A binder at this site on a glucosamine inositolphosphorylceramide transferase 1 N-terminal domain-containing protein faced a mixed surface: a helix bearing leucines and isoleucines among charged side chains, with loops and strands alongside. It had to cover exposed hydrocarbon while leaving nearby charges paired or in water.

Target sequence: MDIFVTELWRIGIVQAPVQQIAAAGGIENFAIKWIEPDRPLCFLADPFGYWHEGRLYLFAEAYDYRTRHGDIVVFVLDEHFNVTEQRTVLSEPWHLSYPCVFQADGEIWMLPEGYKSGTLSLYRAVEFPWRWEKAPEFSFPCAAIDPSPFFTAGCWWMFYTPPAPKAARTSALMLARADTLFGPWENVSPRPVVQDKSGARMGGTPFICQGKLILPTQDCSKTYGGALQLLELSPDQLDNPVFTRGARLQAPASHAPFCDGLHTLSAAGEVTLIDTRRTLYGSLRRIGVDIRRALHKRMG

Starting minibinder, 76 residues: GARERRRFFLRLLREDPAGFEREIRKLGRTGEEKAIAEKFVAHYRMLRRRGADDGELRFTAHYVMFFIEALELIRR

Structure prediction before any mutation:
Amino acid sequence: MDIFVTELWRIGIVQAPVQQIAAAGGIENFAIKWIEPDRPLCFLADPFGYWHEGRLYLFAEAYDYRTRHGDIVVFVLDEHFNVTEQRTVLSEPWHLSYPCVFQADGEIWMLPEGYKSGTLSLYRAVEFPWRWEKAPEFSFPCAAIDPSPFFTAGCWWMFYTPPAPKAARTSALMLARADTLFGPWENVSPRPVVQDKSGARMGGTPFICQGKLILPTQDCSKTYGGALQLLELSPDQLDNPVFTRGARLQAPASHAPFCDGLHTLSAAGEVTLIDTRRTLYGSLRRIGVDIRRALHKRMG
Amino acid sequence: GARERRRFFLRLLREDPAGFEREIRKLGRTGEEKAIAEKFVAHYRMLRRRGADDGELRFTAHYVMFFIEALELIRR
């Protein structure tokens, strides 16, 4: 039992398209509908949206500190962004996060991150949004972290963070290309296309703004998931990408107590999905360590 | 059960500070366990001094339950 609760995340539905947030350079002045975890010791993170038949379906990591891993939950929203139904829709023996959902080739797909499994798996909706099955025809050469697909000019592209070495997990961005969604996937470069702890690991959906491709990336320079650094590149030059830094987005103090981190920015048409963090540590963290030490002595 | 005990400690944290300190201290039997109980007391007093929000009190209650569950395993 590991209950070192040091951070909690909640989900926000920002009442503006992602381009407007990028232009404003922040989230403070937008109306936001919040979805809070409904149980202590749990958090909700990594929101991704999919509009289906006039409704927004919000997929998220639902993490439980008691089990120490996350499952994927869906929230079915009404026209006012009230939750009408929620259900766990994907569970594995390993941690799941980053449930990117998208349409391709007449199907609806989910590409969650599960790097502890040793691979990357693509899931097909067999009964949207409830039932999902692995697509055996998909393969990827590594257990990609926060994999973010993008389709342009007849090609599939994958922005991802490599699972090794450990230091790369917060500082490296790779880019792969494939002719079809199922692969074969090949890196455009043998080295990271970005190597920068302040903005490399993906934190949401790639999106187009004024002809540029914009990547929400995590600024992990001070703390994991501390803020988002938008990176800009030409969608016409993905074989040899050149990045410039755009706006840096962070949770404002006015959103206290959830103002200690912001690590997902997902486009969902007319709205944008975010997650923000509150940090709970200090003496409680020390107490938890002492409890675990006392229990370990008994078990040893 | 466990839900009921968590609610009990949460009520103390919200409404009865002296009661919380008294009840948390009852949990420890060994020197190590009593030291943990005193850390809960110190944590709670810090929260009270700075005006803790209800979320911090709820997390404190869940750590109390972690302690209780650990003590039950230790004592079996």

Every effect described here came from a prediction model's assessment of the interface, so structures and outcomes alike were computed, not measured. The starting binder met the target mainly through its third and fourth helices. Each candidate carried mutations in the binder and was compared with the working design, the best one up to that point.

With Ile36→Arg/Tyr63→Phe in place, predicted binding was weaker than for the starting design. Ile36, on helix 3, had rested against the target's Asp290 and Ile291, and Tyr63, on helix 4, against its Leu284 and Gly288. The candidate could not be placed reliably, and the two mutations' effects could not be separated.

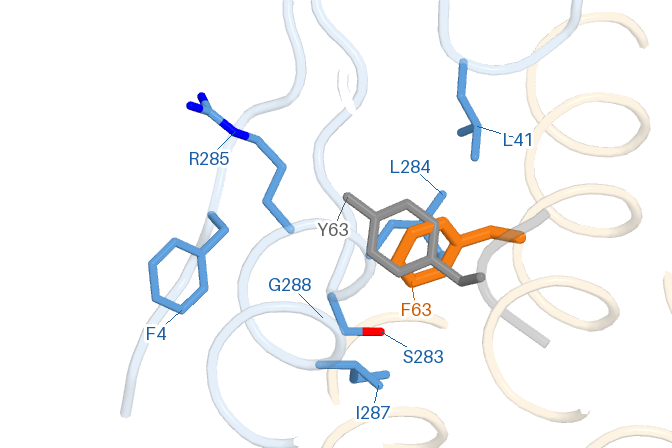
Tyr63→Phe is shown near target Leu41, Leu284 and Gly288, with the old side chain gray, the new one orange and target residues blue. In every panel, a dashed line is a polar contact in that particular model; the text goes by what most predictions agree on, which may be fewer bonds.

With His62→Met/Ile74→Asp, both on helix 4, the binder was expected to bind less avidly. His62 had touched target Pro40 and Leu41, while Ile74 had covered target Ala294, Leu295 and Arg298. No dependable complex emerged, but a carboxylate may have been a poor substitute for hydrocarbon beside Leu295.

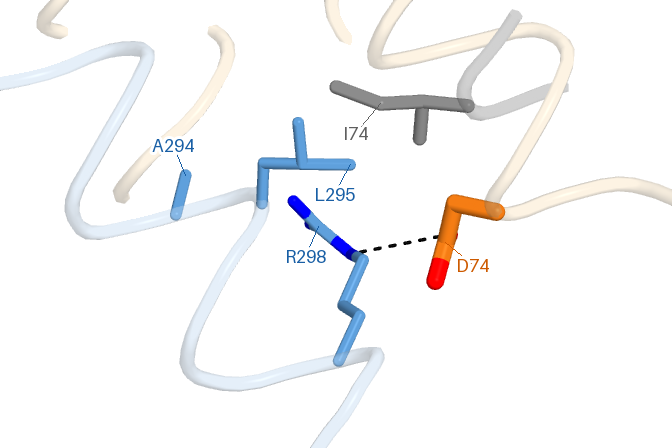
Ile74→Asp is shown with target Ala294, Leu295 and Arg298.

For Phe66→Trp/Leu73→Gln, the computed effect on binding was strongly favorable. On helix 4, Phe66 had contacted target Met1 and Ile291, whereas Trp66 reached Leu41, Arg66, Gly288, Ile291 and Arg292 of the target. Gln73 kept the leucine's contact with target Leu295. The larger indole, bridging the target's loops and helix, was the likelier source of the gain, although neither mutation was tested alone. Among other shifts, binder Phe59 gained target Leu284 and binder Ala70 gained target Leu295. This candidate became the working design.

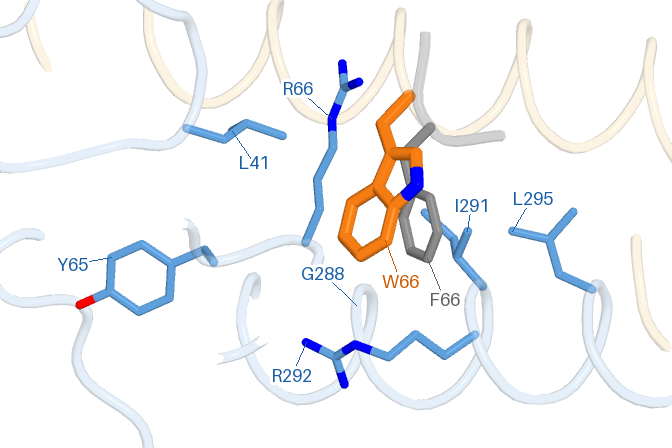
Phe66→Trp is shown with target Leu41, Arg66, Gly288, Ile291 and Arg292.

With Lys39→Glu/His43→Tyr in place, modelled binding was far weaker than for the working design. On helix 3, Lys39 had formed a salt bridge with target Asp290, and His43 a hydrogen bond to the backbone of target Ser283. The new arrangement was uncertain. Glutamate would have set like charges together, and tyrosine may have been too long to keep the hydrogen bond.

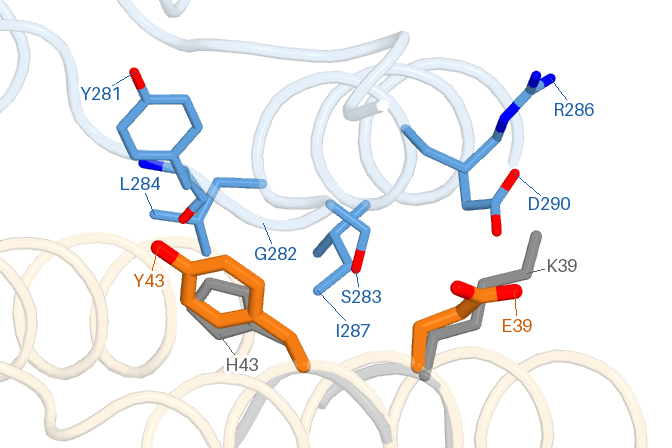
Lys39→Glu/His43→Tyr is overlaid on the earlier design's pose, near target Ser283, Ile287 and Asp290.

With Glu32→His/Phe67→Arg, the binder was predicted to bind much less avidly. Glu32, on helix 3, had paired with target Lys297, and Phe67, on helix 4, had lain against target Ile291. The model found no convincing placement. Losing the ion pair and bringing a charge to an aliphatic patch were both plausible costs.

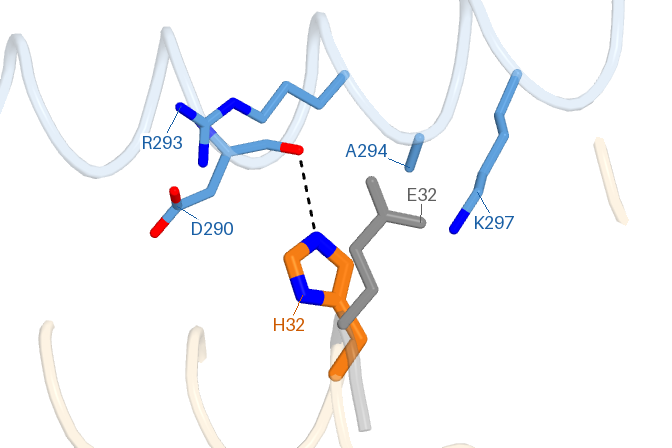
Glu32→His is shown with target Ala294 and Lys297.

The computed effect of Glu56→Val/Phe67→Ser was strongly unfavorable. Glu56, early in helix 4, had leaned on target Leu280, and Phe67 on target Ile291. The new contacts could not be established. Small, polar serine may have left Ile291 poorly covered, though the valine could also have contributed.

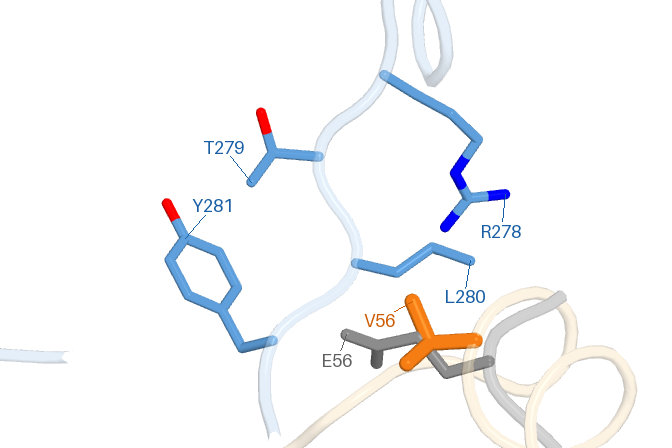
Glu56→Val is overlaid on the earlier design's pose, near target Arg278, Leu280 and Tyr281.

With His62→Val alone, predicted binding was far weaker. Valine touched the same target loop residues as histidine, Pro40 and Leu41, so the contacts did not explain the loss. Its branching close to the helical backbone, or its lack of a polar group, may have mattered.

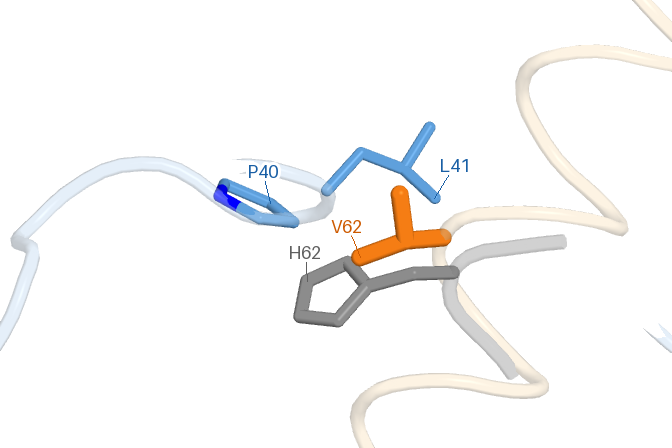
His62→Val is shown with target Pro40 and Leu41.

With Arg76→Glu, the binder was expected to bind much as before. This last residue of the chain had made a backbone hydrogen bond with target Arg298, which the glutamate only grazed. Tolerance of a charge reversal suggested that the position contributed little, and Arg76 was retained.

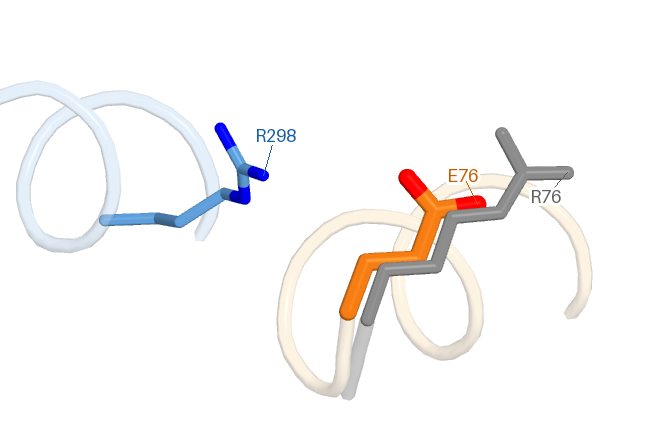
Arg76→Glu is shown with target Arg298.

For Leu47→Lys/Glu69→Leu, the modelled effect was strongly unfavorable. Leu47 of helix 3 had only brushed target Tyr281, but Glu69 of helix 4 had formed a salt bridge with target Arg66. Leucine could not supply that charge, which offered a possible explanation, though the candidate's binding geometry was unresolved and the lysine's share unknown.

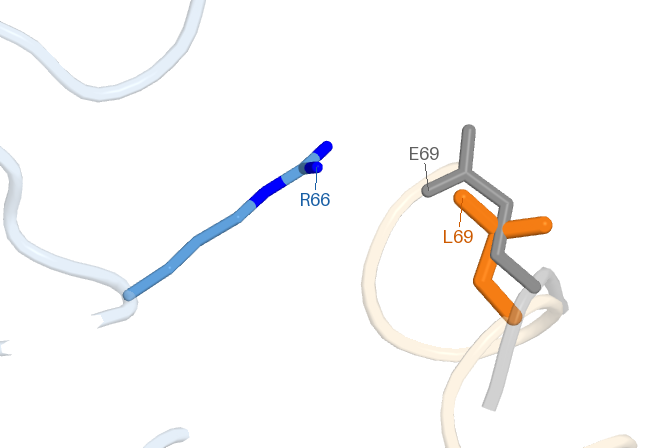
Glu69→Leu is overlaid on the earlier design's pose, beside target Arg66.

With Glu56→Asn/Phe67→Met in place, predicted binding was stronger than for the working design. Asn56 stayed against target Leu280 and added a hydrogen bond to the backbone of target Tyr281. Met67 preserved the contact with target Ile291, although binder Ile36 lost its own. An amide can donate a hydrogen bond where a carboxylate cannot, and methionine, unlike arginine or serine, kept position 67 nonpolar. Either mutation might have produced the gain, and both were carried forward.

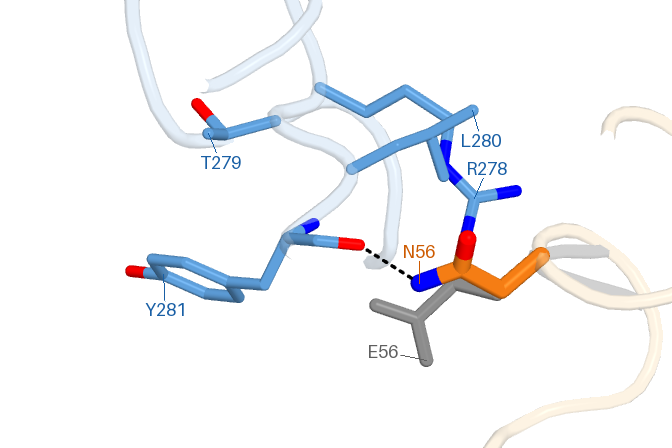
Glu56→Asn is shown with target Leu280 and Tyr281.

With Tyr63→Phe by itself, the binder was predicted to bind about as avidly as before. Both rings lay against target Leu41 and Leu284, so the hydroxyl appeared dispensable. This pointed to Ile36→Arg as the likelier liability in the first candidate, although the surrounding sequence had since changed. The working design kept Tyr63.

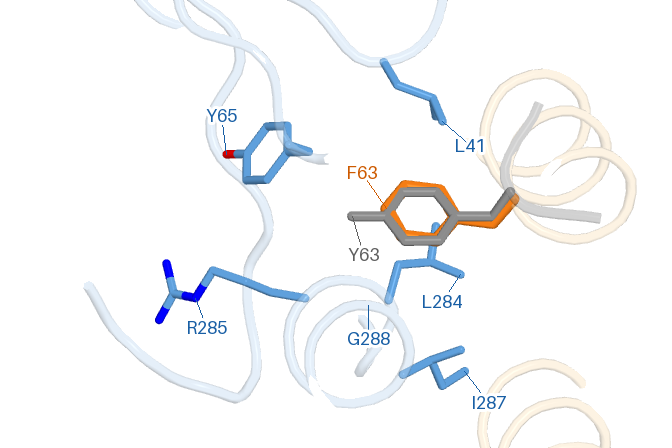
Tyr63→Phe is shown with target Leu41, Tyr65 and Leu284.

The computed effect of His62→Asp was favorable. Aspartate retained the contacts with target Pro40 and Leu41, and binder Phe59, a turn away, gained one with target Tyr65. No salt bridge appeared to account for the improvement. A short polar side chain may have let neighboring residues settle differently, but its own contacts gave no clear reason. Asp62 joined the working design.

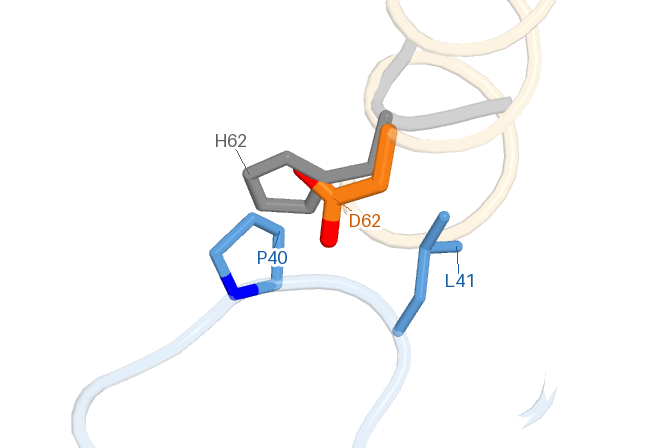
His62→Asp is shown with target Pro40 and Leu41.

With Met46→Leu/Tyr63→Asp in place, modelled binding was far weaker. Met46, on helix 3, had touched target Gly282, and Tyr63 had spanned target Leu41 and Leu284. No trustworthy structure of the complex resulted. Exchanging a ring for a small charged group beside two leucines seemed the harsher change, though it was not isolated.

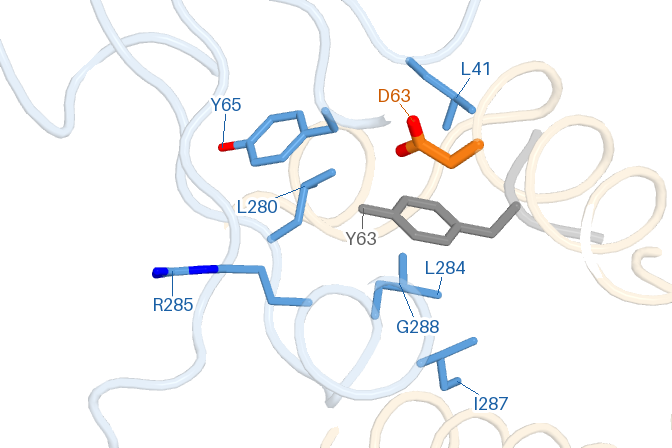
Tyr63→Asp is overlaid on the earlier design's pose, near target Leu41, Tyr65 and Leu284.

With Ala70→Met, the binder was expected to hold the target about as well as before. Alanine, on helix 4, had touched only target Leu295, while methionine also reached Ile291 and Ala294. Binder Met67 lost its contact with Ile291, however, so the extra bulk may simply have redistributed the packing. Ala70 stayed.

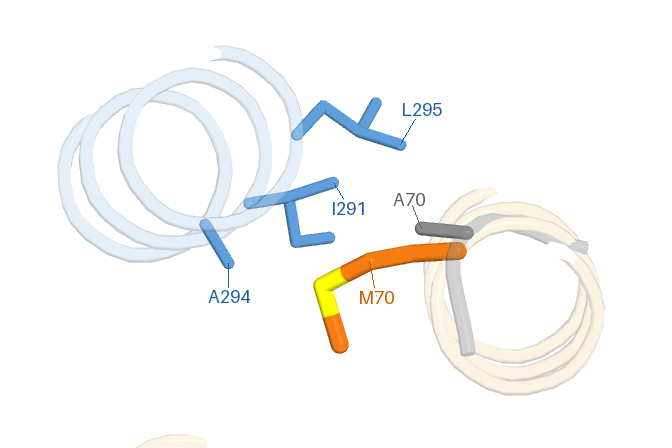
Ala70→Met is shown with target Ile291, Ala294 and Leu295.

For Tyr63→Arg, the predicted effect was strongly unfavorable. The tyrosine had covered target Leu41 and Leu284, and with arginine the model could no longer position the binder with confidence. This single mutation suggested that a flexible, charged side chain was ill suited to that nonpolar surface.

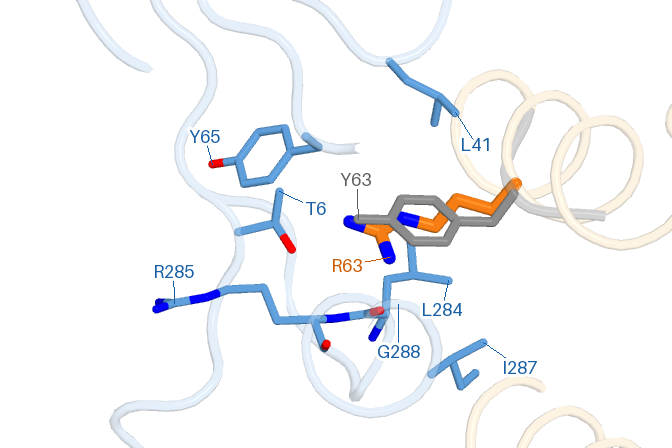
Tyr63→Arg is overlaid on the earlier design's pose, near target Leu41, Leu284 and Arg285.

With Tyr63→Leu/Ala70→Glu in place, computed binding was far weaker. Leu63 still met target Leu41 and Leu284, while position 70 exchanged target Leu295 for Ile291. On helix 3, Lys39 lost target Ile287, and His43 lost both target Gly282 and its hydrogen bond to the Ser283 backbone. Either the missing ring or a carboxylate against Ile291 could have unsettled the wider interface.

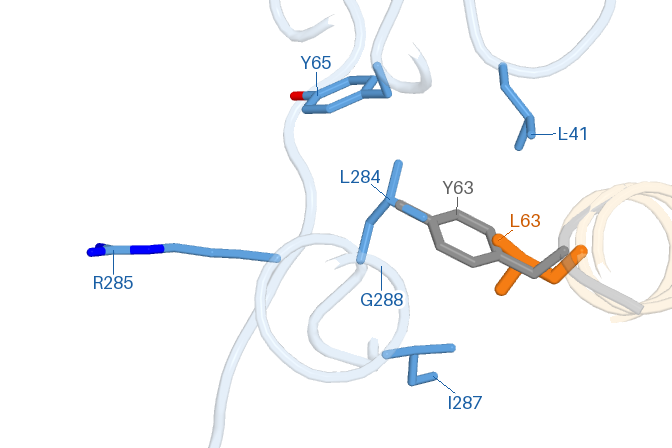
Tyr63→Leu is shown with target Leu41, Tyr65 and Leu284.

The best design overall carried Glu56→Asn/His62→Asp/Phe66→Trp/Phe67→Met/Leu73→Gln. It was predicted to bind far better than the starting design, with a confidently modelled interface.

Final sequence: GARERRRFFLRLLREDPAGFEREIRKLGRTGEEKAIAEKFVAHYRMLRRRGADDGNLRFTADYVMWMIEALEQIRR

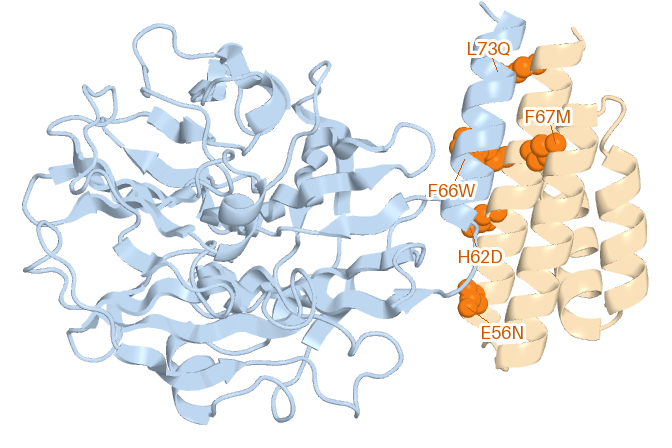
The final complex is shown with the target pale blue, the binder pale orange and side chains that differ from the start as orange spheres.

The predictions favored a largely nonpolar face on binder helix 4, centered on aromatic rings. Tryptophan at 66 linked the target's loops to its helix, tyrosine or phenylalanine at 63 covered target Leu41 and Leu284, and Phe59, never mutated, contacted the neighboring strands and loops. Binder Met67, Ala70 and Ile74 continued this face along target Ile291 and Leu295. The favored designs had polar residues around it: aspartate at 62 and, each introduced alongside another mutation, asparagine at 56 and glutamine at 73.

They also favored keeping the binder's Glu32, Lys39 and Glu69, which had paired with target Lys297, Asp290 and Arg66 respectively, and His43 at the target's Ser283 backbone, although that evidence came from double mutations. Extra nonpolar bulk at 70 and a charge reversal at 76 brought no predicted benefit. The changes to avoid were valine at 62, arginine at 63 and, less certainly, other charged or small polar replacements at the binder's nonpolar positions 36, 63, 67, 70 and 74.